# Tuning an antibody Fv against a bacterial rhodanese domain

The target, a bacterial rhodanese domain-containing protein: MQSVSRNQTRQMMDEKNDLVVIEALSEESFNDFHLPNAVNVPLNDDFAEEIQQTIPDKETPVLVYCMDAECHASEKAGQKMEELGYANVFDYEAGKMDWKEAGLPISS

The starting Fv: VH: EVQLEESGPELVRPGTSVKISCKASGYTFTNKSMGWVKQRPGHGFEWIGDINPLMGKTTNNEKFRGKAILTADTSSSTAYMQLSSLTSEDSAVYFCARLRHLEYSMEYWGQGTSVTVSS VL: DIVLTQAAFSNPVTLGASASISCRSSKSLLNVLGYNSLYWYLQKPGQSPQLLIYQASNRASGAPDRFSGSGSGTDFTLRISRVEAEDVGVYYCAQGVGRTTTFGGGTKLEIK

Structure prediction before any mutation:
Amino acid sequence: MQSVSRNQTRQMMDEKNDLVVIEALSEESFNDFHLPNAVNVPLNDDFAEEIQQTIPDKETPVLVYCMDAECHASEKAGQKMEELGYANVFDYEAGKMDWKEAGLPISS
Amino acid sequence: EVQLEESGPELVRPGTSVKISCKASGYTFTNKSMGWVKQRPGHGFEWIGDINPLMGKTTNNEKFRGKAILTADTSSSTAYMQLSSLTSEDSAVYFCARLRHLEYSMEYWGQGTSVTVSS
Amino acid sequence: DIVLTQAAFSNPVTLGASASISCRSSKSLLNVLGYNSLYWYLQKPGQSPQLLIYQASNRASGAPDRFSGSGSGTDFTLRISRVEAEDVGVYYCAQGVGRTTTFGGGTKLEIK
């Protein structure tokens, strides 16, 4: 699993049309705001089942994020994905607060 | 086995359009992007663009803007490329190819479709 | 645009000898994720291309282990150890940095 910066995240989202962006927070947090085109898969007891239904190809590149640098949900989600056999997992550790504070586009 | 079967050769007149198909089998069509390249005798390859069939999103070479339109039909597992306003410069072999994720190398190639634009 | 330059012909080689094919890029092919976005393809006479090497040095599935890739940045080499008659064809390098793909002009492998 590779950690990625805000700039790397932005470039990947611009350049990789096969990238799936996952927010590993609650539905309430996702509905408040999220990165453009992100899909919500909360880190709960159903995560393993839901992520495999959402992304059936284990070679699909996946970027996971959560709230901020103090949030560990995206690291844990990424580790679970690697255990399930996902080959291309990226962790945006600084999270959506870093994205928003930099003035980048958000969705709701 | 992964297979990409392209439509047959085309002999067409200048100013017309042609639509080439690429039928995929041996994998789930929506899992990988499909790219298109042009090969003219003695000129090597030119990338035309690619399509993500799950999202319908395309990435296109500026040189082919207005020339080539990429589509996909998930129900038939078929990618399409339409070439318009044909000229002799469009006479070439056109390949579809399935892309690797992330770095987009072309893992599997169709057999090629010959397009001949007669003067 | 990124331009890839290849010689049109390799140095002629005898069967069983090693061959090297060079590809030079006008710009660095190191991408934002830290790998070189350089690929090698072989087109045998009358056939579709086949992928030999991706990310400059990774052998593609189905590529014989006598093929190897090396290089970084702007200078790349495909090496064929123990050249066989079936290796005849045109070798293309290609790049995929950013949103675009470009190909080299191809190098024809000659066996003497």

The site centers on the target's Glu15–Lys16–Asn17–Asp18 loop. On one side lie a helix carrying Gln8, Gln11, Met12 and Asp14 and a strand carrying Phe90. On the other is an acidic loop running from Pro56 to Pro61. At the start, CDR-H2 and CDR-H3 hydrogen-bond to Asn17, CDR-H1 and CDR-H3 meet the acidic loop, and CDR-L1 rests against the helix.

All structures and binding effects described here are computed, and none is measured. Antibody residues are marked VH or VL and numbered sequentially along each chain, while unmarked residues belong to the target. Each mutant is built on the best design so far and compared with it.

## VH Tyr104→Phe, VL Val32→Ala and VL Arg99→Lys

Together, these mutations are predicted to boost binding. In CDR-H3, VH Phe104 gives up the tyrosine's hydrogen bonds to Asn17 and Asp18 but lies against Lys16, Asn17 and Asp18. In CDR-L1, VL Ala32 keeps a backbone hydrogen bond to Gln8 and adds one to Glu15. In CDR-L3, VL Lys99 rests on Asp14, whose backbone the arginine had hydrogen-bonded.

The pose also shifts. VH Asp50 trades its bond to Asn17 for a salt bridge with Lys16, VH Trp47 meets that lysine, and VH Ser33 bonds to Asp18. Better enclosure of Lys16 may explain the gain, though no single mutation can be credited. This becomes the best design so far.

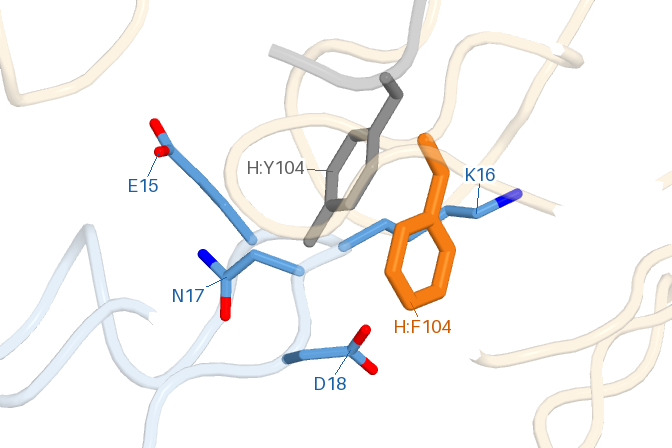
VH Tyr104→Phe beside Glu15 to Asp18, with the old side chain gray, the new one orange and target residues blue. Only one of the repeated predictions is pictured each time, with dashes for its possible hydrogen bonds; the discussion ignores those that don't recur across predictions.

## VH Leu102→Met and VL Leu33→Glu

This pair is predicted to diminish binding sharply, leaving no reliable pose. VH Leu102 had contacted Pro61 and Phe90, and VL Leu33 had covered Met12 and Phe90. Glutamate would bring a charge to this nonpolar patch, and methionine is more flexible than leucine. Either could be responsible.

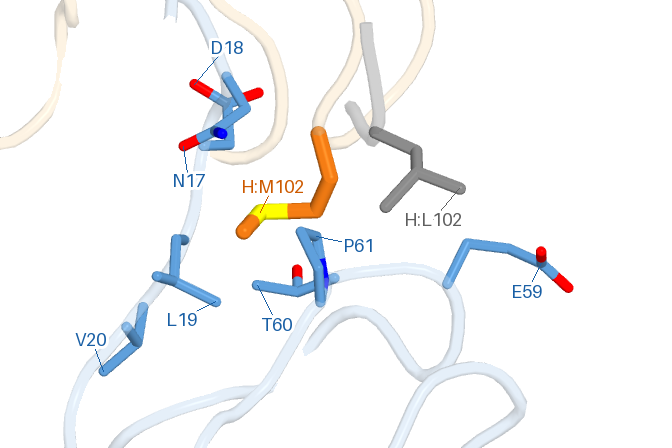
VH Leu102→Met, laid onto the earlier design's pose, near Asn17, Asp18 and Pro61.

## VH Ser33→Asn, VH Phe104→Arg and VL Asn31→Asp

The combination is predicted to be highly damaging, and the model cannot place the antibody with confidence. Arginine would replace the ring beside Lys16 with a like charge, while aspartate would sit near acidic Glu15, which VL Asn31 only grazes. Repulsion is plausible at both places, and the VH Ser33 bond to Asp18 may also suffer.

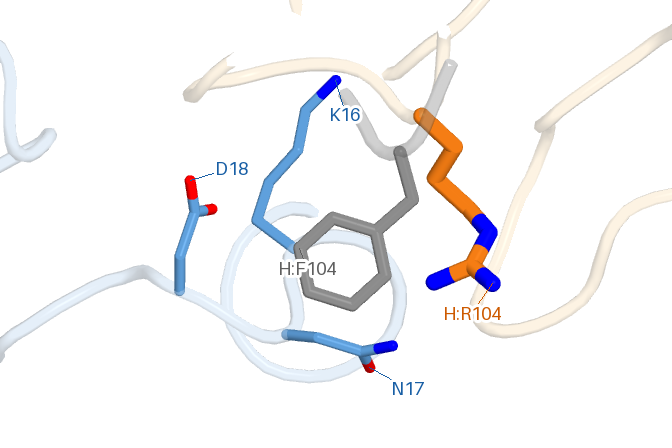
VH Phe104→Arg with Lys16, Asn17 and Asp18.

## VH Phe104→Ile

On its own, this mutation is predicted to diminish binding severely. No dependable pose remains, so hydrophobicity alone seems insufficient here. A flat ring can lie along Lys16, Asn17 and Asp18, whereas isoleucine branches close to the backbone and may fit poorly or distort CDR-H3.

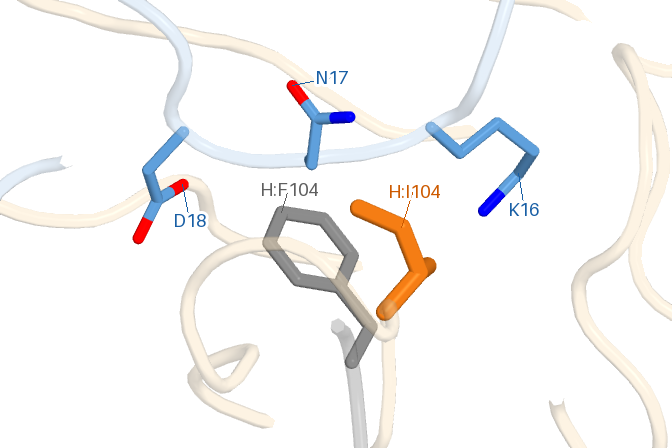
VH Phe104→Ile beside the Lys16–Asp18 segment.

## VH His101→Tyr, VH Leu102→Tyr and VH Phe104→Leu

A large loss of binding is predicted for this CDR-H3 mutant, whose placement is uncertain. VH His101 had hydrogen-bonded to Asp18 and Asp57 while nestling against Glu59, Thr60 and Pro61. The bulkier tyrosines may crowd that region, and leucine removes the ring beside Lys16. Their effects cannot be separated.

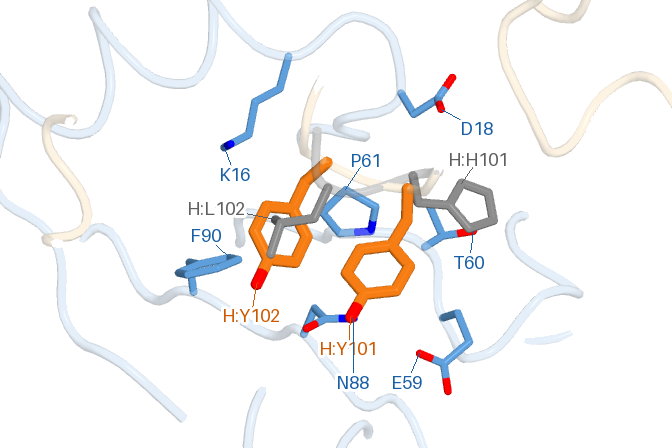
VH His101→Tyr and VH Leu102→Tyr near Asp18, Glu59, Pro61 and Phe90.

## VH His101→Asn, VH Phe104→Gly and VL Ala32→Val

These mutations are predicted to diminish binding. VH Asn101 still bonds to Asp18 but no longer reaches Asp57 or Pro61. VH Gly104 only brushes Lys16, and the restored VL Val32 lacks the backbone bond to Glu15. The thinner interface probably accounts for the decline. A pose survives with glycine at VH 104, hinting that isoleucine's problem goes beyond the missing ring.

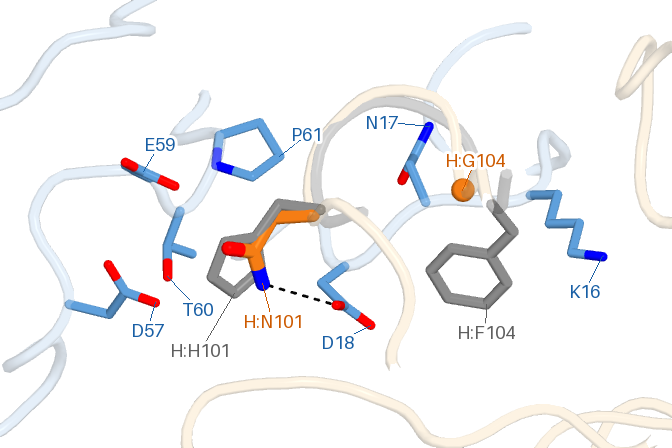
VH His101→Asn and VH Phe104→Gly with Lys16, Asp18, Asp57 and Pro61.

## VH Leu102→Met, VH Glu103→Gln and VL Leu33→Ala

This mutant is predicted to be very damaging to binding and yields no trustworthy pose. Both leucines on Phe90 change again, with alanine likely too short to cover Met12 and Phe90. Glutamine also removes a negative charge near Lys16, although VH Glu103 makes little contact there.

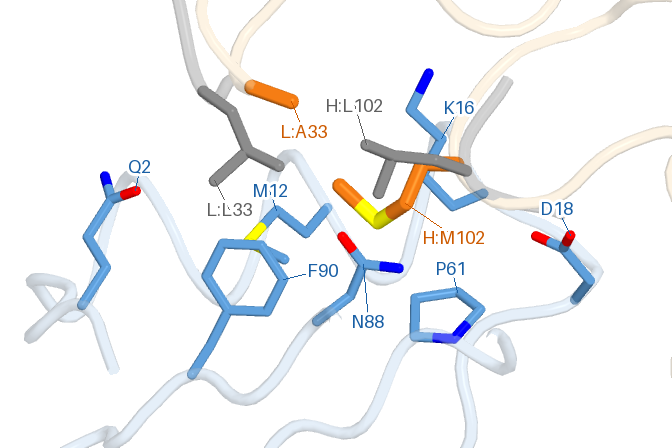
VH Leu102→Met and VL Leu33→Ala near Met12, Pro61 and Phe90.

## VH Asn31→Phe and VL Asn31→Thr

The pair is predicted to be advantageous. In CDR-H1, VH Phe31 keeps the asparagine's contact with Asp57 and extends to Pro56, and aromatic rings often stack well on proline. VL Thr31, like its predecessor, only skims Glu15. A backbone bond to Asp18 passes from VH His101 to VH Leu102, and VH Ser33 loses its bond to that aspartate. The proline contact is a plausible source of the gain, but this mutant does not isolate it. Both mutations carry forward.

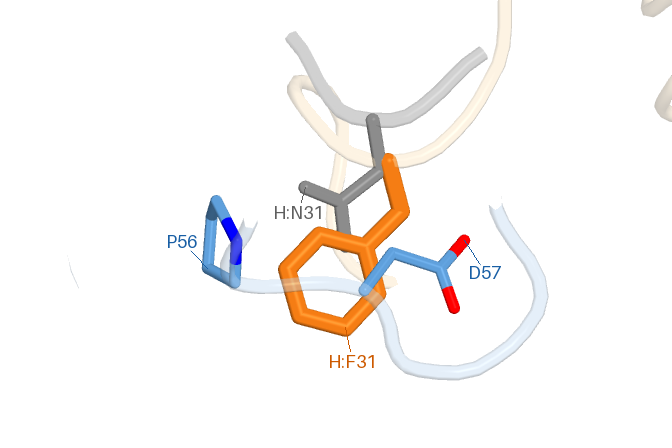
VH Asn31→Phe with Pro56 and Asp57.

## VL Leu33→Tyr

Tyrosine here is predicted to diminish binding. It preserves the leucine's contacts with Met12 and Phe90 and adds a hydrogen bond to Asn17, so the contacts do not explain the loss. An extra hydrogen bond need not help, since a polar group must shed water to form it.

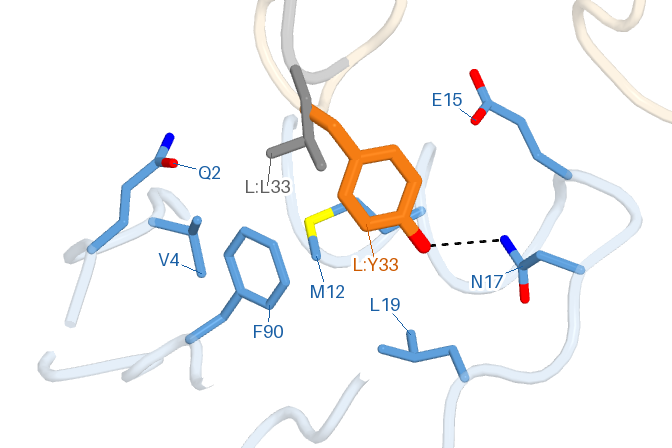
VL Leu33→Tyr among Met12, Asn17 and Phe90.

## VH Phe31→Leu and VH Leu102→Arg

Combining these is predicted to be severely damaging. VH Leu31 retains Pro56 but loses Asp57. VH Arg102 stays on Pro61 and bonds to Asn88, while the backbone bond to Asp18 returns to VH His101. Farther away, the VH Lys32 salt bridge with Glu59 and the VL Ala32 backbone bond to Gln8 disappear, suggesting that the antibody sits less well at both edges.

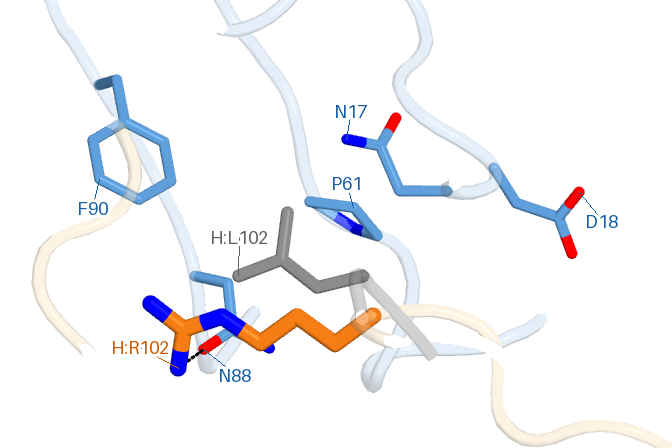
VH Leu102→Arg near Asp18, Pro61 and Asn88.

## VH Phe104→Asp

This mutation is predicted to diminish binding. VH Asp104 forms a salt bridge with Lys16 but gives up the ring's contacts with Asn17 and Asp18. VH Ser33 regains its bond to Asp18 as VH Leu102 loses its own. Pairing charges apparently does not make up for covering less of the loop.

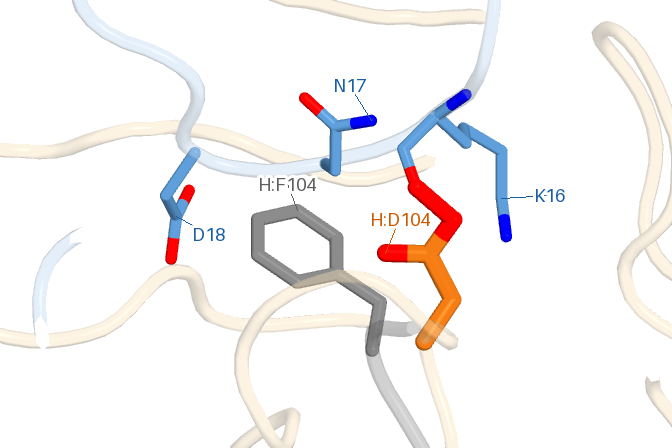
VH Phe104→Asp alongside Lys16, Asn17 and Asp18.

## VH Leu102→Ile and VL Gly96→Arg

The prediction is a steep drop in binding, with no well-defined pose. Isoleucine's branching could disturb the way VH Leu102 meets Pro61 and Asp18. In CDR-L3, arginine adds bulk and positive charge where VL Gly96 just reaches Lys16. Either change may be the cause.

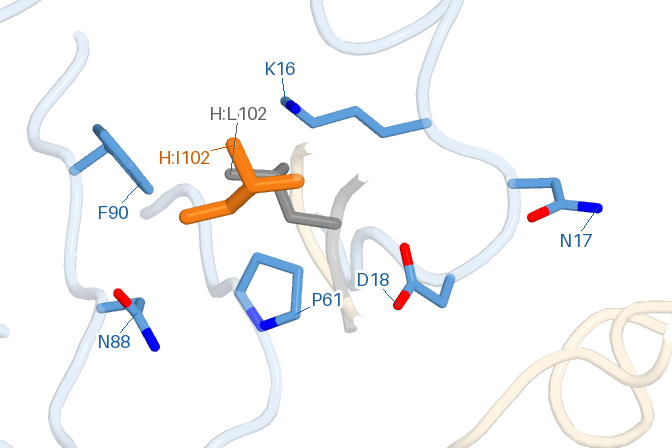
VH Leu102→Ile near Asp18, Pro61 and Phe90.

## VH Phe31→Leu

Taken alone, this mutation is predicted to be damaging. Leucine touches Pro56 and Asp57 just as phenylalanine does, so any advantage of the ring may lie in its broader, flatter face. The loss is smaller than when VH Leu102→Arg accompanies it, which suggests that the arginine adds a penalty.

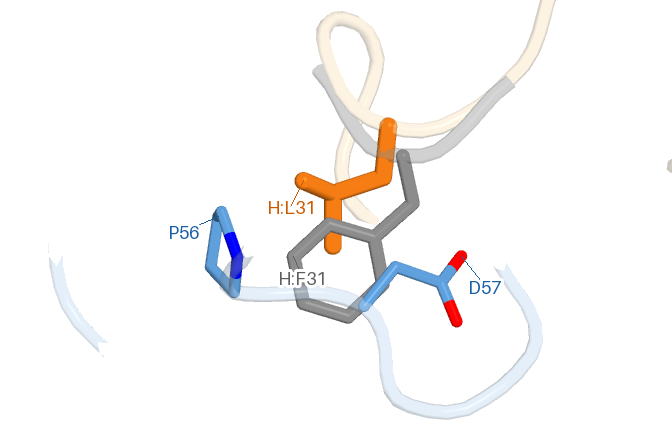
VH Phe31→Leu against Pro56 and Asp57.

## VH Thr59→Tyr

This CDR-H2 mutation is predicted to boost binding. Threonine hardly reaches Lys16, but VH Tyr59 lies against it and hydrogen-bonds to the backbone of Asn17. Tyrosine probably suits the spot because its ring can cover the lysine's hydrocarbon stem while its hydroxyl finds a polar partner. Elsewhere, VH Leu102 gains contact with Asn17, VH His101 leaves Thr60, and a VL Ala32 backbone bond moves from Glu15 to Gln11. The mutant becomes the best design so far.

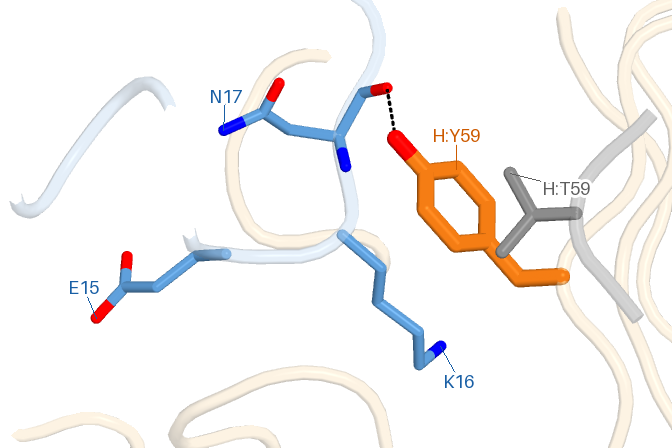
VH Thr59→Tyr with Glu15, Lys16 and Asn17.

## VL Thr31→Asn, VL Leu33→Tyr and VL Gly96→Ser

Binding is predicted to diminish with this set. VL Asn31 and VL Ser96 make only glancing contacts, with Glu15 and Lys16 respectively. VL Tyr33 again bonds to Asn17, while VH Tyr59 and VH Leu102 lose their hold on that residue and the bonds around Asp18 rearrange. The new tyrosine may compete with the heavy chain for Asn17.

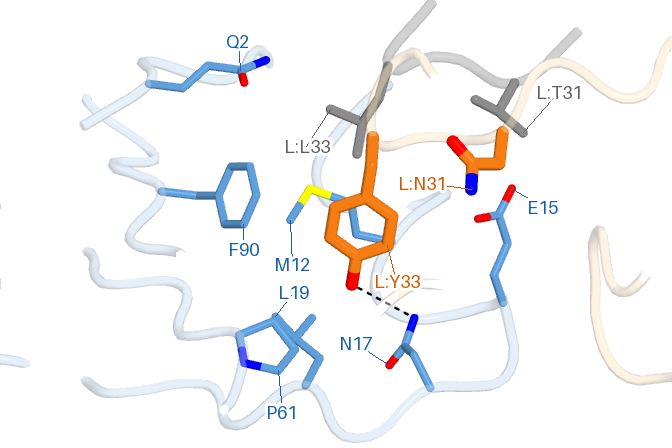
VL Leu33→Tyr and VL Thr31→Asn near Met12, Glu15, Asn17 and Phe90.

## VL Thr31→Asn, VL Gly96→Ser and VL Thr100→Tyr

These mutations are predicted to be damaging. VL Asn31 loses the threonine's faint contact with Gln11, and neither VL Ser96 nor VL Tyr100 does more than graze Lys16. VL Ala32 shifts from Gln8 and Gln11 toward Met12 and Glu15. These small changes offer no clear explanation.

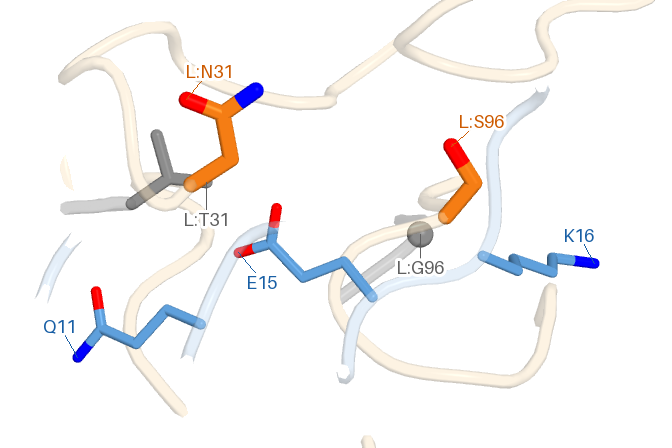
VL Thr31→Asn and VL Gly96→Ser with Gln11, Glu15 and Lys16.

## The resulting design

The best design overall is the VH Thr59→Tyr mutant: VH: EVQLEESGPELVRPGTSVKISCKASGYTFTFKSMGWVKQRPGHGFEWIGDINPLMGKTYNNEKFRGKAILTADTSSSTAYMQLSSLTSEDSAVYFCARLRHLEFSMEYWGQGTSVTVSS VL: DIVLTQAAFSNPVTLGASASISCRSSKSLLTALGYNSLYWYLQKPGQSPQLLIYQASNRASGAPDRFSGSGSGTDFTLRISRVEAEDVGVYYCAQGVGKTTTFGGGTKLEIK

It also carries VH Asn31→Phe, VH Tyr104→Phe, VL Asn31→Thr, VL Val32→Ala and VL Arg99→Lys. It is predicted to bind far better than the starting Fv, with moderate confidence in the modelled interface.

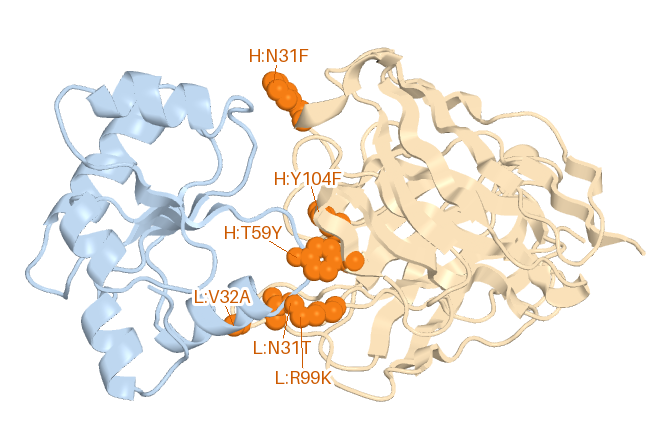
The whole final complex, with the target pale blue, the antibody pale orange and side chains that differ from the start as orange spheres.

## What this target wants from a binder

The predictions favor enclosing Lys16 with the aromatic side chains of VH Trp47, VH Tyr59 and VH Phe104, while VH Asp50 pairs with its charge. VL Thr101 and the backbone of VL Gly98 add hydrogen bonds to it. They also favor keeping VH His101 as a bridge between Asp18 and Asp57, and an aromatic ring at VH 31 against Pro56.

Leucine is favored at VL 33, over Met12 and Phe90, and at VH 102, against Pro61, although every replacement of VH Leu102 comes with other mutations. The compact VL Ala32 holds the helix through its backbone, and VL Lys99 bonds to the backbone of Asp14.

The predictions argue against isoleucine or aspartate at VH 104, leucine at VH 31 and tyrosine at VL 33. Less directly, they discourage positive charges beside Lys16 and charged replacements for VH Leu102 or VL Leu33. Above all, they disfavor trading a broad contact with the Lys16–Asp18 loop for an isolated polar bond.